# An antibody against an actinomycete secreted protein

Let's begin with a tryptophan. It sits in a loop of our target, a secreted protein from Actinomycetes, at a site otherwise rich in prolines and acidic residues. Our binder is an antibody Fv. Every structure here is a prediction, and every verdict on binding is computed from those structures rather than measured.

The target: MSRPLLLLDVDGVLNPHGTTQPPVGYTEHHLFPEDEEPVRINPTHGAWITEASTVLDIAWATSWNDEANQLLAPLLHITPLPVITMPAPPFDPSDKIPLIAAYAQQRPAAWIDDLHTPEARSWAATRTNPTLLITADPTIGLTRDAIDHVIAWAKALDTPLTNP

The starting binder: VH: EVQLVESGGGLVQPGGSLRLSCAASGFTLSYFDIHWVRQAPGKGLEWVAYIDPDDGTTYYADSVKGRFTISADTSKNTAYLQMNSLRAEDTAVYYCARGPNTRGPPLSDALTLKYWGQGTLVTVSS VL: DIQMTQSPSSLSASVGDRVTITCRASQSNVYWVAWYQQKPGKAPKLLIYSTSSLQSGVPSRFSGSRSGTDFTLTISSLQPEDFATYYCQQQHRFPVTFGQGTKVEIK

Predicted structure:
Amino acid sequence: MSRPLLLLDVDGVLNPHGTTQPPVGYTEHHLFPEDEEPVRINPTHGAWITEASTVLDIAWATSWNDEANQLLAPLLHITPLPVITMPAPPFDPSDKIPLIAAYAQQRPAAWIDDLHTPEARSWAATRTNPTLLITADPTIGLTRDAIDHVIAWAKALDTPLTNP
Amino acid sequence: EVQLVESGGGLVQPGGSLRLSCAASGFTLSYFDIHWVRQAPGKGLEWVAYIDPDDGTTYYADSVKGRFTISADTSKNTAYLQMNSLRAEDTAVYYCARGPNTRGPPLSDALTLKYWGQGTLVTVSS
Amino acid sequence: DIQMTQSPSSLSASVGDRVTITCRASQSNVYWVAWYQQKPGKAPKLLIYSTSSLQSGVPSRFSGSRSGTDFTLTISSLQPEDFATYYCQQQHRFPVTFGQGTKVEIK
């Protein structure tokens, strides 16, 4: 029996945007050559991810792909996570769905993203396995409430192999 | 300062050819995608072509496919639009525009055109 | 291909008016739209990207929103420098497509 999954996006979740000032607790990083917009990261999210990993298997579901581990995991003070390979922009946001479905298969899954399309909601609603969608506000990013919700959801599944 | 400067426009007969240049300064061409967008007199904007100068990936509007070729010379920090088999309906101001950093974070600004040149006029007339 | 249909094609307004321009996507899978302002003889200028994100240096009187397939650019209090033509552009796939434009004129 596999543990429930947490599928984690970056932009709009760990990296909020659309405001002139970073939210409280975030630091700005210029991680790319000639970038004009900094990446905004809150190191406290690393502790939250580590806490969630006691009850869920966590994977990157982000167009950052391997760069999430190369550039962001050190800033979050976490070890590398499995990566679901995603298309680079431009893409249809619903293009994530078949990739996520292929990775999750029969496992219960939570998916945190700043945009869940009607197709994503339909996919989650029609799965035979428990599926939780958490839509983040891209100007705020990941909240303590969101991570608490995912952890409580995972614990409520009575997963016999999940024992942190 | 980021700048894009188009040149090479002019008057050409139908069936003729022109090569437009887009000289970039203030940024490294291979880090950003480049688009050509045209605007016929009194008309709206029409996207023409795209290149990622780092890997050479290109896309074209159906109206120009097979006749126009976008290219880049990163050693000269310049993009080009080779226009062949020109038609009267190709008459327009041609802009080059810089898209997002292709080596940067995969942000939601995909396909946006933040910096534009001044444009160069191409007139196709007998 | 995704078509973007703007309405109205032109409008007349006075300084201080609230102006709304609508752009409708031909497909329901459009979520991100950019907005551009163009003045006569000038290149377009990016105002809004990703539907509602304000480009750096653009006044806060400009805003963008989405309802279903309808995307709206709003100017909360029109200023003299805002008389221009406005274009929407979908940010999803090639070929890149623009709306046909909305000319905002002085009343």

Heavy-chain residues carry H:, light-chain residues carry L:, and target residues, like that tryptophan, Trp64, have no prefix. Numbering is sequential along each chain. Each design is built on the running best and compared with it.

## The two flanks of the site

Our first design is H:T28M + H:K114R + L:N29R. H:Thr28 hydrogen-bonds to Glu34, H:Lys114 forms a salt bridge with Glu36, and L:Asn29 packs against and hydrogen-bonds to Asp92. Per the model, binding moves downward relative to the running best.

L:Arg29 pairs with Asp92 and Asp95, but the methionine only grazes Glu34, H:Arg114 finds no stable partner, and H:Tyr115 loses its hydrogen bond to Glu36. Those losses may outweigh the new salt bridges, though we cannot separate the swaps.

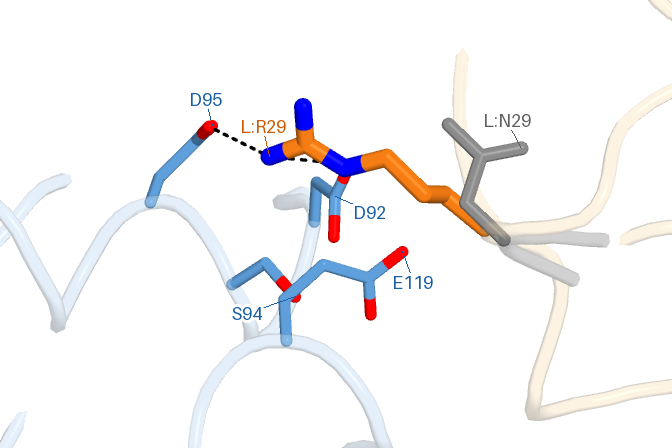
L:N29R near Asp92 and Asp95, with the old side chain in gray, the new one in orange and target residues in blue. Throughout, dashed lines are the polar contacts of just the one model drawn; some don't hold up in repeat predictions, and the text doesn't count them.

Next is H:F32L, where the phenylalanine rests against Glu34. Introduced into the running best, it produces a large loss in predicted binding.

Leucine still touches Glu34, so that contact doesn't explain it. Elsewhere, hydrogen bonds to Ser63 and Gly18 appear, while H:Tyr31 and H:Asn101 let go of Pro33 and H:Pro106 leaves Pro89. Perhaps the ring braces the neighbouring loops.

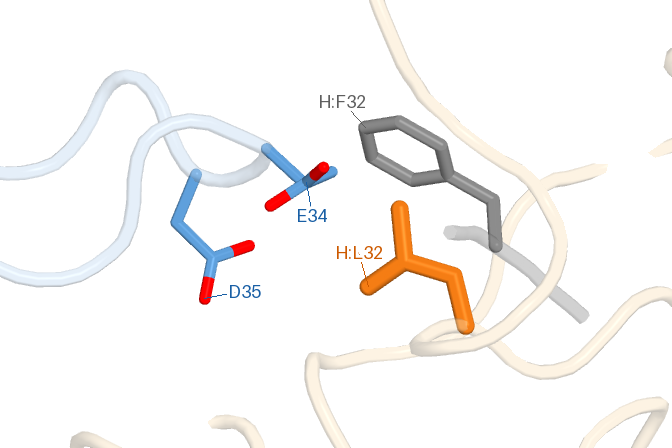
H:F32L beside Glu34 and Asp35.

Now take H:L107V + H:L111P + L:Y31M. The leucines lie against Asp11 and Pro90, respectively. L:Tyr31 spreads across Pro93, Leu115, Thr117 and Pro118, and hydrogen-bonds to Glu119. For this combination, predicted binding is much lower.

The valine meets His17, and the proline stays on Pro90, but the methionine keeps only Leu115. CDR-H3 also loses packing around Pro89 and Pro90. Reduced surface contact is a plausible cause, with no single swap to blame.

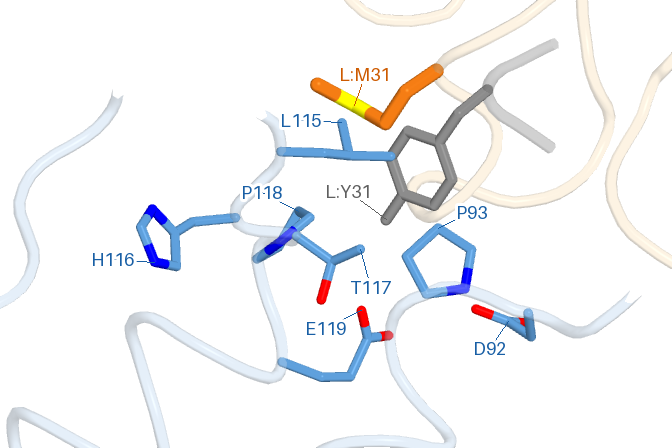
L:Y31M among Pro93, Leu115, Thr117, Pro118 and Glu119.

## The CDR-H3 tip and the CDR1 loops

We make a single change, H:L107W, replacing the leucine against Asp11. The predicted outcome for binding is essentially no change.

Tryptophan settles on Ser63 and Pro89, while H:Pro106 loses both of those and Trp64. It looks like an even trade between neighbours.

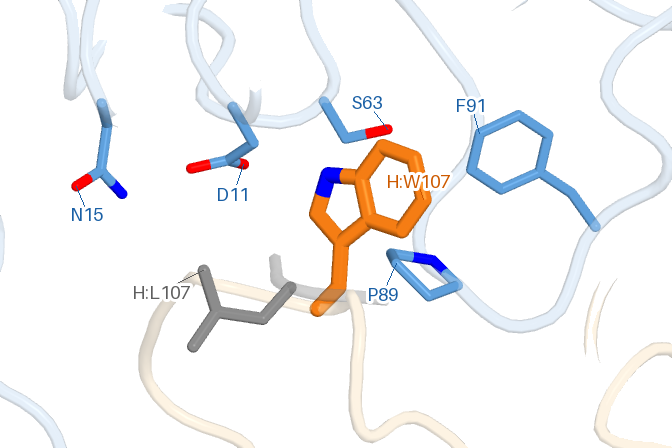
H:L107W with Asp11, Ser63, Pro89 and Phe91.

What about H:Y31N? This tyrosine lies over Pro33 and Glu34. Per the model, the swap probably does little to alter affinity.

Asparagine gives up the packing and hydrogen-bonds to Glu34, which may compensate.

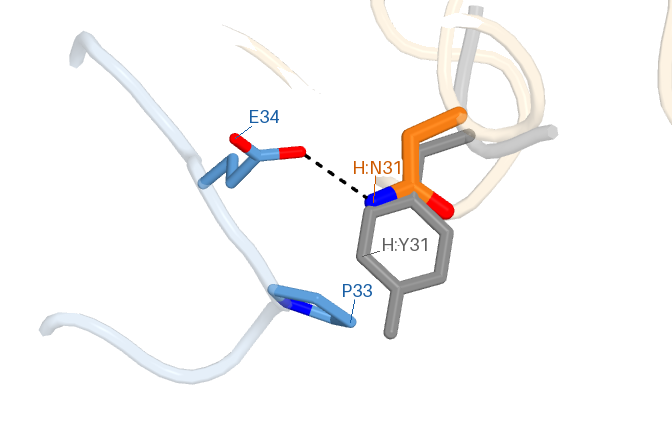
H:Y31N next to Pro33 and Glu34.

H:Y31L replaces that same tyrosine on Pro33 and Glu34. Adding it should, by the prediction, leave binding much the same.

Leucine preserves both contacts, so this position seems content with either packing or a hydrogen bond. Across the interface, L:Tyr31 loses its bond to Glu119 at no evident cost.

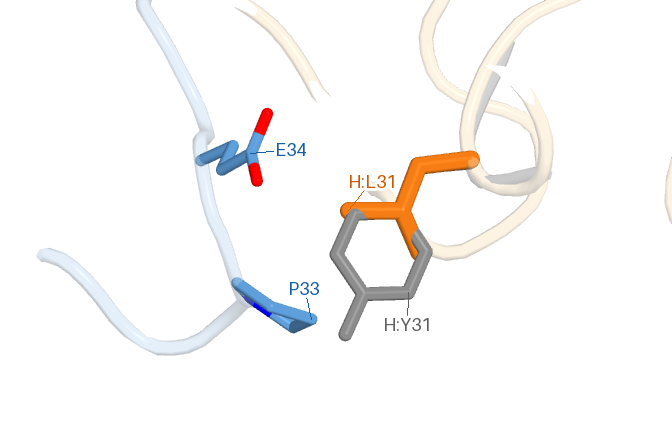
H:Y31L next to Pro33 and Glu34.

Over on the light chain, L:Y31R replaces the tyrosine spanning Pro93, Leu115, Thr117 and Pro118 and reaching Glu119. Modelled binding after this swap moves sharply downward.

Arginine merely brushes Leu115, and L:Asn29 comes away from Asp92. As with methionine earlier, a flexible chain fails to cover the patch. A broad, flat ring probably suits these largely nonpolar side chains better.

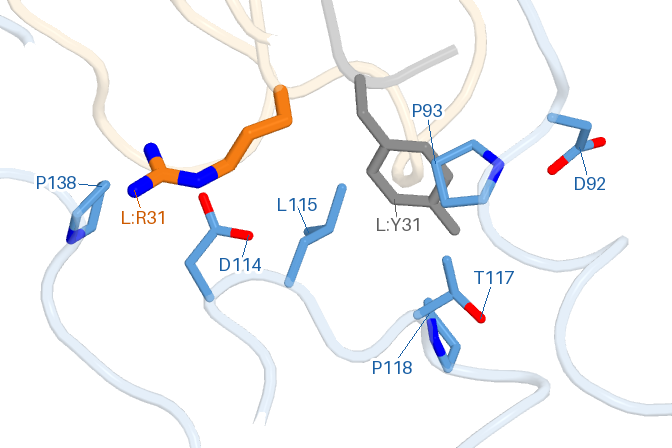
L:Y31R with Asp92, Pro93, Leu115, Thr117 and Pro118.

Then comes H:T28V, at the threonine whose side chain and backbone hydrogen-bond to Glu34. Introduced into the running best, it produces a loss in predicted binding.

Valine has nearly the same shape but no hydroxyl, and it only packs against Glu34. The bonds from H:Tyr115 to Glu36 and from L:Tyr31 to Glu119 also go. Together with the methionine design, this suggests that Glu34 wants a hydrogen-bond donor here.

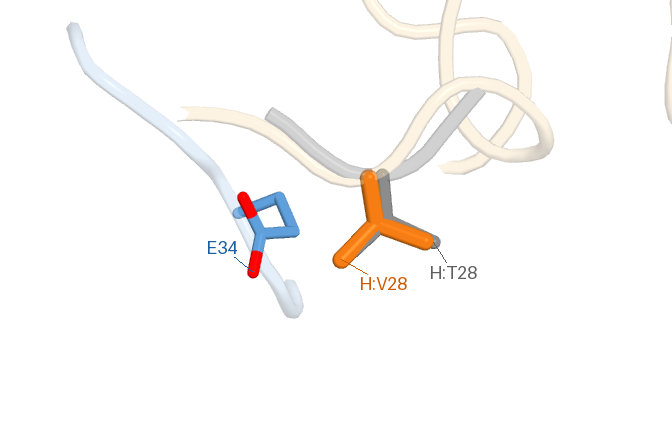
H:T28V beside Glu34.

## CDR-H3 and its neighbours

We return to the leucine on Asp11 with H:L107I. For this swap, predicted binding is about steady.

Isoleucine makes the same contact. Given the tryptophan result, the position appears to accept several large hydrophobic shapes.

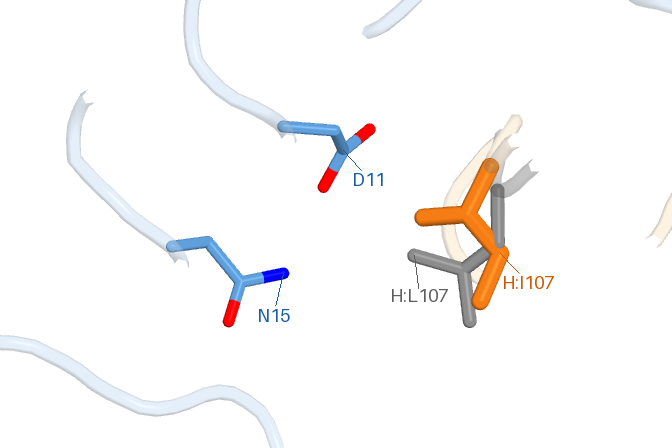
H:L107I near Asp11 and Asn15.

Farther along the loop we make another change, H:L111D, where leucine sits against Pro90. The computed outcome for binding is a steep decline.

Aspartate holds no lasting contact. H:Ser108 picks up His17, but H:Ala110 leaves Pro89 and Pro90, and H:Pro106 leaves Trp64. A carboxylate is likely a poor partner for a proline ring, especially on an already acidic surface.

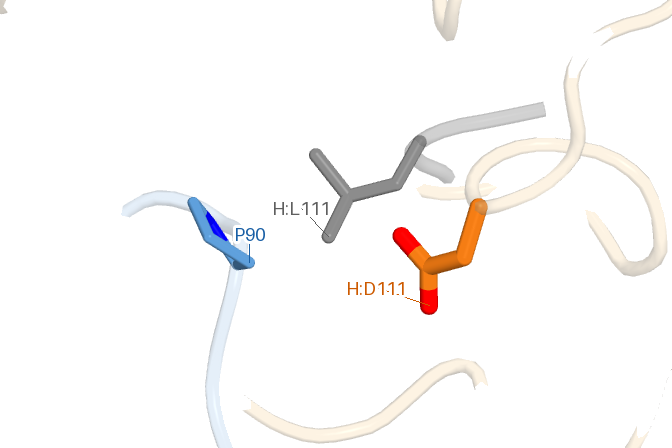
H:L111D beside Pro90.

Now consider H:G104P, at a glycine that hardly reaches the target's Phe32. Per the model, it probably boosts affinity, and this design becomes the running best.

The proline packs on Ser63 and Pro89, and its neighbours change partners. H:Arg103 meets Phe32, H:Pro105 trades Phe32 and Trp64 for Pro89, and H:Pro106 moves from Ser63 to Asp11. H:Leu107 now lies on Pro89, Phe91 and Pro93. Proline restricts the backbone, so it may hold the loop in a shape that fits while adding contact of its own.

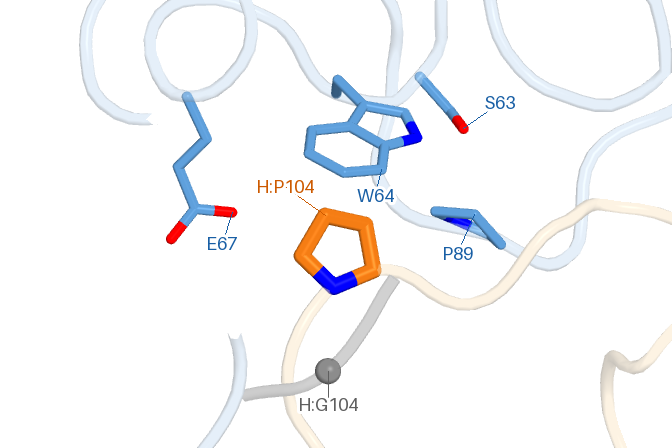
H:G104P with Ser63, Trp64, Glu67 and Pro89, the old binder laid onto the new pose.

On that background we try H:F27L + H:F32D + H:P104L. H:Phe27 just grazes Glu34, H:Phe32 rests on it, and H:Pro104 touches Ser63 and Pro89. Adding these swaps is expected to make binding much weaker.

The pose shifts. H:Leu104 finds Phe32, Val39 and Trp64, and H:Asn101 forms new hydrogen bonds, but H:Leu27 and H:Asp32 have no stable contacts, and H:Thr28 releases Glu34. Charge repulsion from the aspartate could contribute, as could losing the ring or the proline.

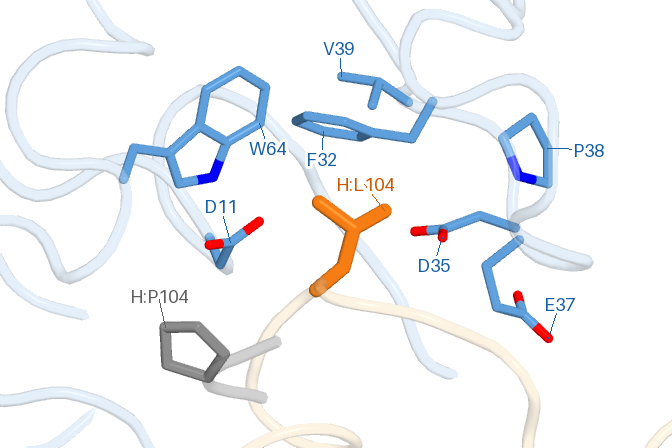
H:P104L with the target's Phe32, Val39 and Trp64, the old binder laid onto the new pose.

Next, H:Y31N + H:L107P + H:L111Y. H:Tyr31 covers Pro33 and Glu34, H:Leu107 covers Pro89, Phe91 and Pro93, and H:Leu111 touches Pro90. Per the model, binding moves far downward relative to the running best.

Asparagine again bonds to Glu34, and the new tyrosine keeps Pro90. H:Pro107, however, scarcely reaches Ser63 and Pro89, and L:Tyr31 slips off Pro93. Since H:Y31N was neutral on the starting binder, suspicion falls on the CDR-H3 swaps, though neither is tested alone.

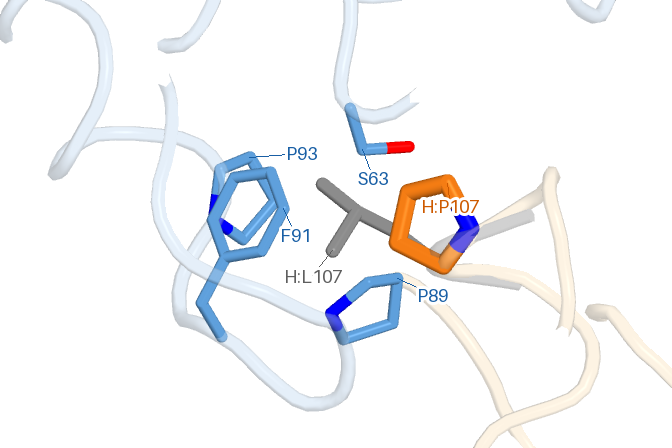
H:L107P with Ser63, Pro89, Phe91 and Pro93.

Now take H:N101R + H:T102N + L:H92T. H:Asn101 hydrogen-bonds to the backbone of Pro33, H:Thr102 has no regular partner, and L:His92 only skims the stretch from Pro90 to Pro93. Introduced into the running best, these swaps produce a gain in predicted binding, and we keep them.

H:Arg101 lies against the target's Phe32 and forms a salt bridge with Asp35. H:Asn102 stays free, while L:Thr92 and L:Asn29 pack on Asp92. The arginine suits this aromatic and acidic spot, but the credit belongs to the group.

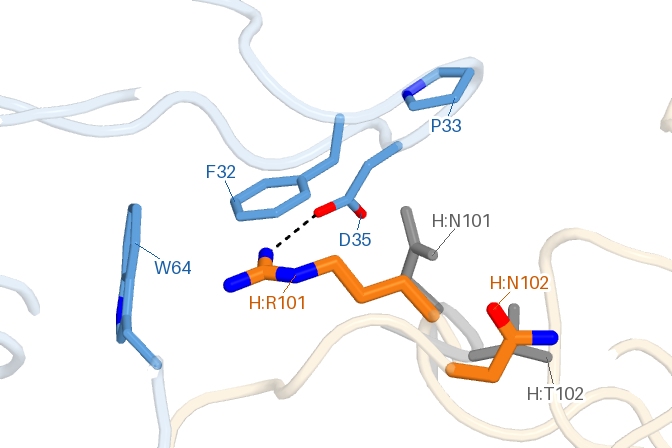
H:N101R + H:T102N near the target's Phe32, Pro33, Asp35 and Trp64.

## The whole interface

That design is the overall best, carrying H:N101R + H:T102N + H:G104P + L:H92T. Its modelled interface is confident, and its predicted binding is far better than the start's.

Its sequence: VH: EVQLVESGGGLVQPGGSLRLSCAASGFTLSYFDIHWVRQAPGKGLEWVAYIDPDDGTTYYADSVKGRFTISADTSKNTAYLQMNSLRAEDTAVYYCARGPRNRPPPLSDALTLKYWGQGTLVTVSS VL: DIQMTQSPSSLSASVGDRVTITCRASQSNVYWVAWYQQKPGKAPKLLIYSTSSLQSGVPSRFSGSRSGTDFTLTISSLQPEDFATYYCQQQTRFPVTFGQGTKVEIK

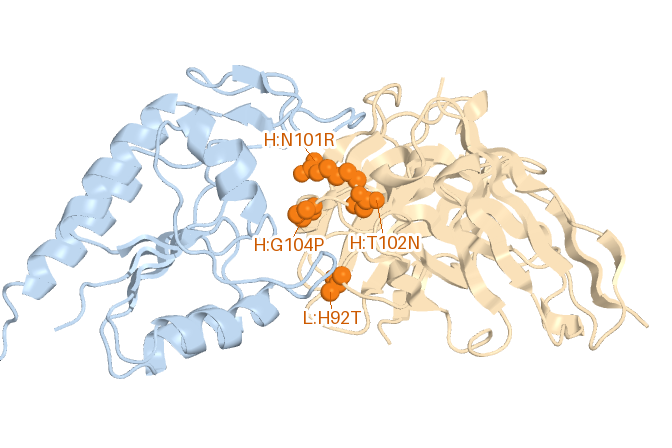
The whole final complex, with the target in pale blue, the binder in pale orange and side chains that differ from the start as orange spheres.

So what does this target want? At its acidic residues, the predictions favor well-placed donors and positive charges: H:Thr28 for Glu34, H:Arg101 for Asp35, and H:Arg98, H:Lys114 and H:Tyr115 for Glu36. H:Arg103 pairs with Glu67, and L:Arg93 with Asp92 and Asp95, though neither is varied here.

On the proline-rich surface, they favor rings and hydrophobic side chains: H:Pro104 on Pro89, a large residue such as H:Leu107 beside it, H:Leu111 on Pro90, and L:Tyr31 with L:Trp32 over Pro93 and Leu115. H:Tyr31 has room to vary.

They argue against giving up the rings of H:Phe32 or L:Tyr31, removing the hydroxyl of H:Thr28, or putting an acid against Pro90. And even on this acidic target, they favor a new arginine only where it can reach a partner without costing the contacts around it.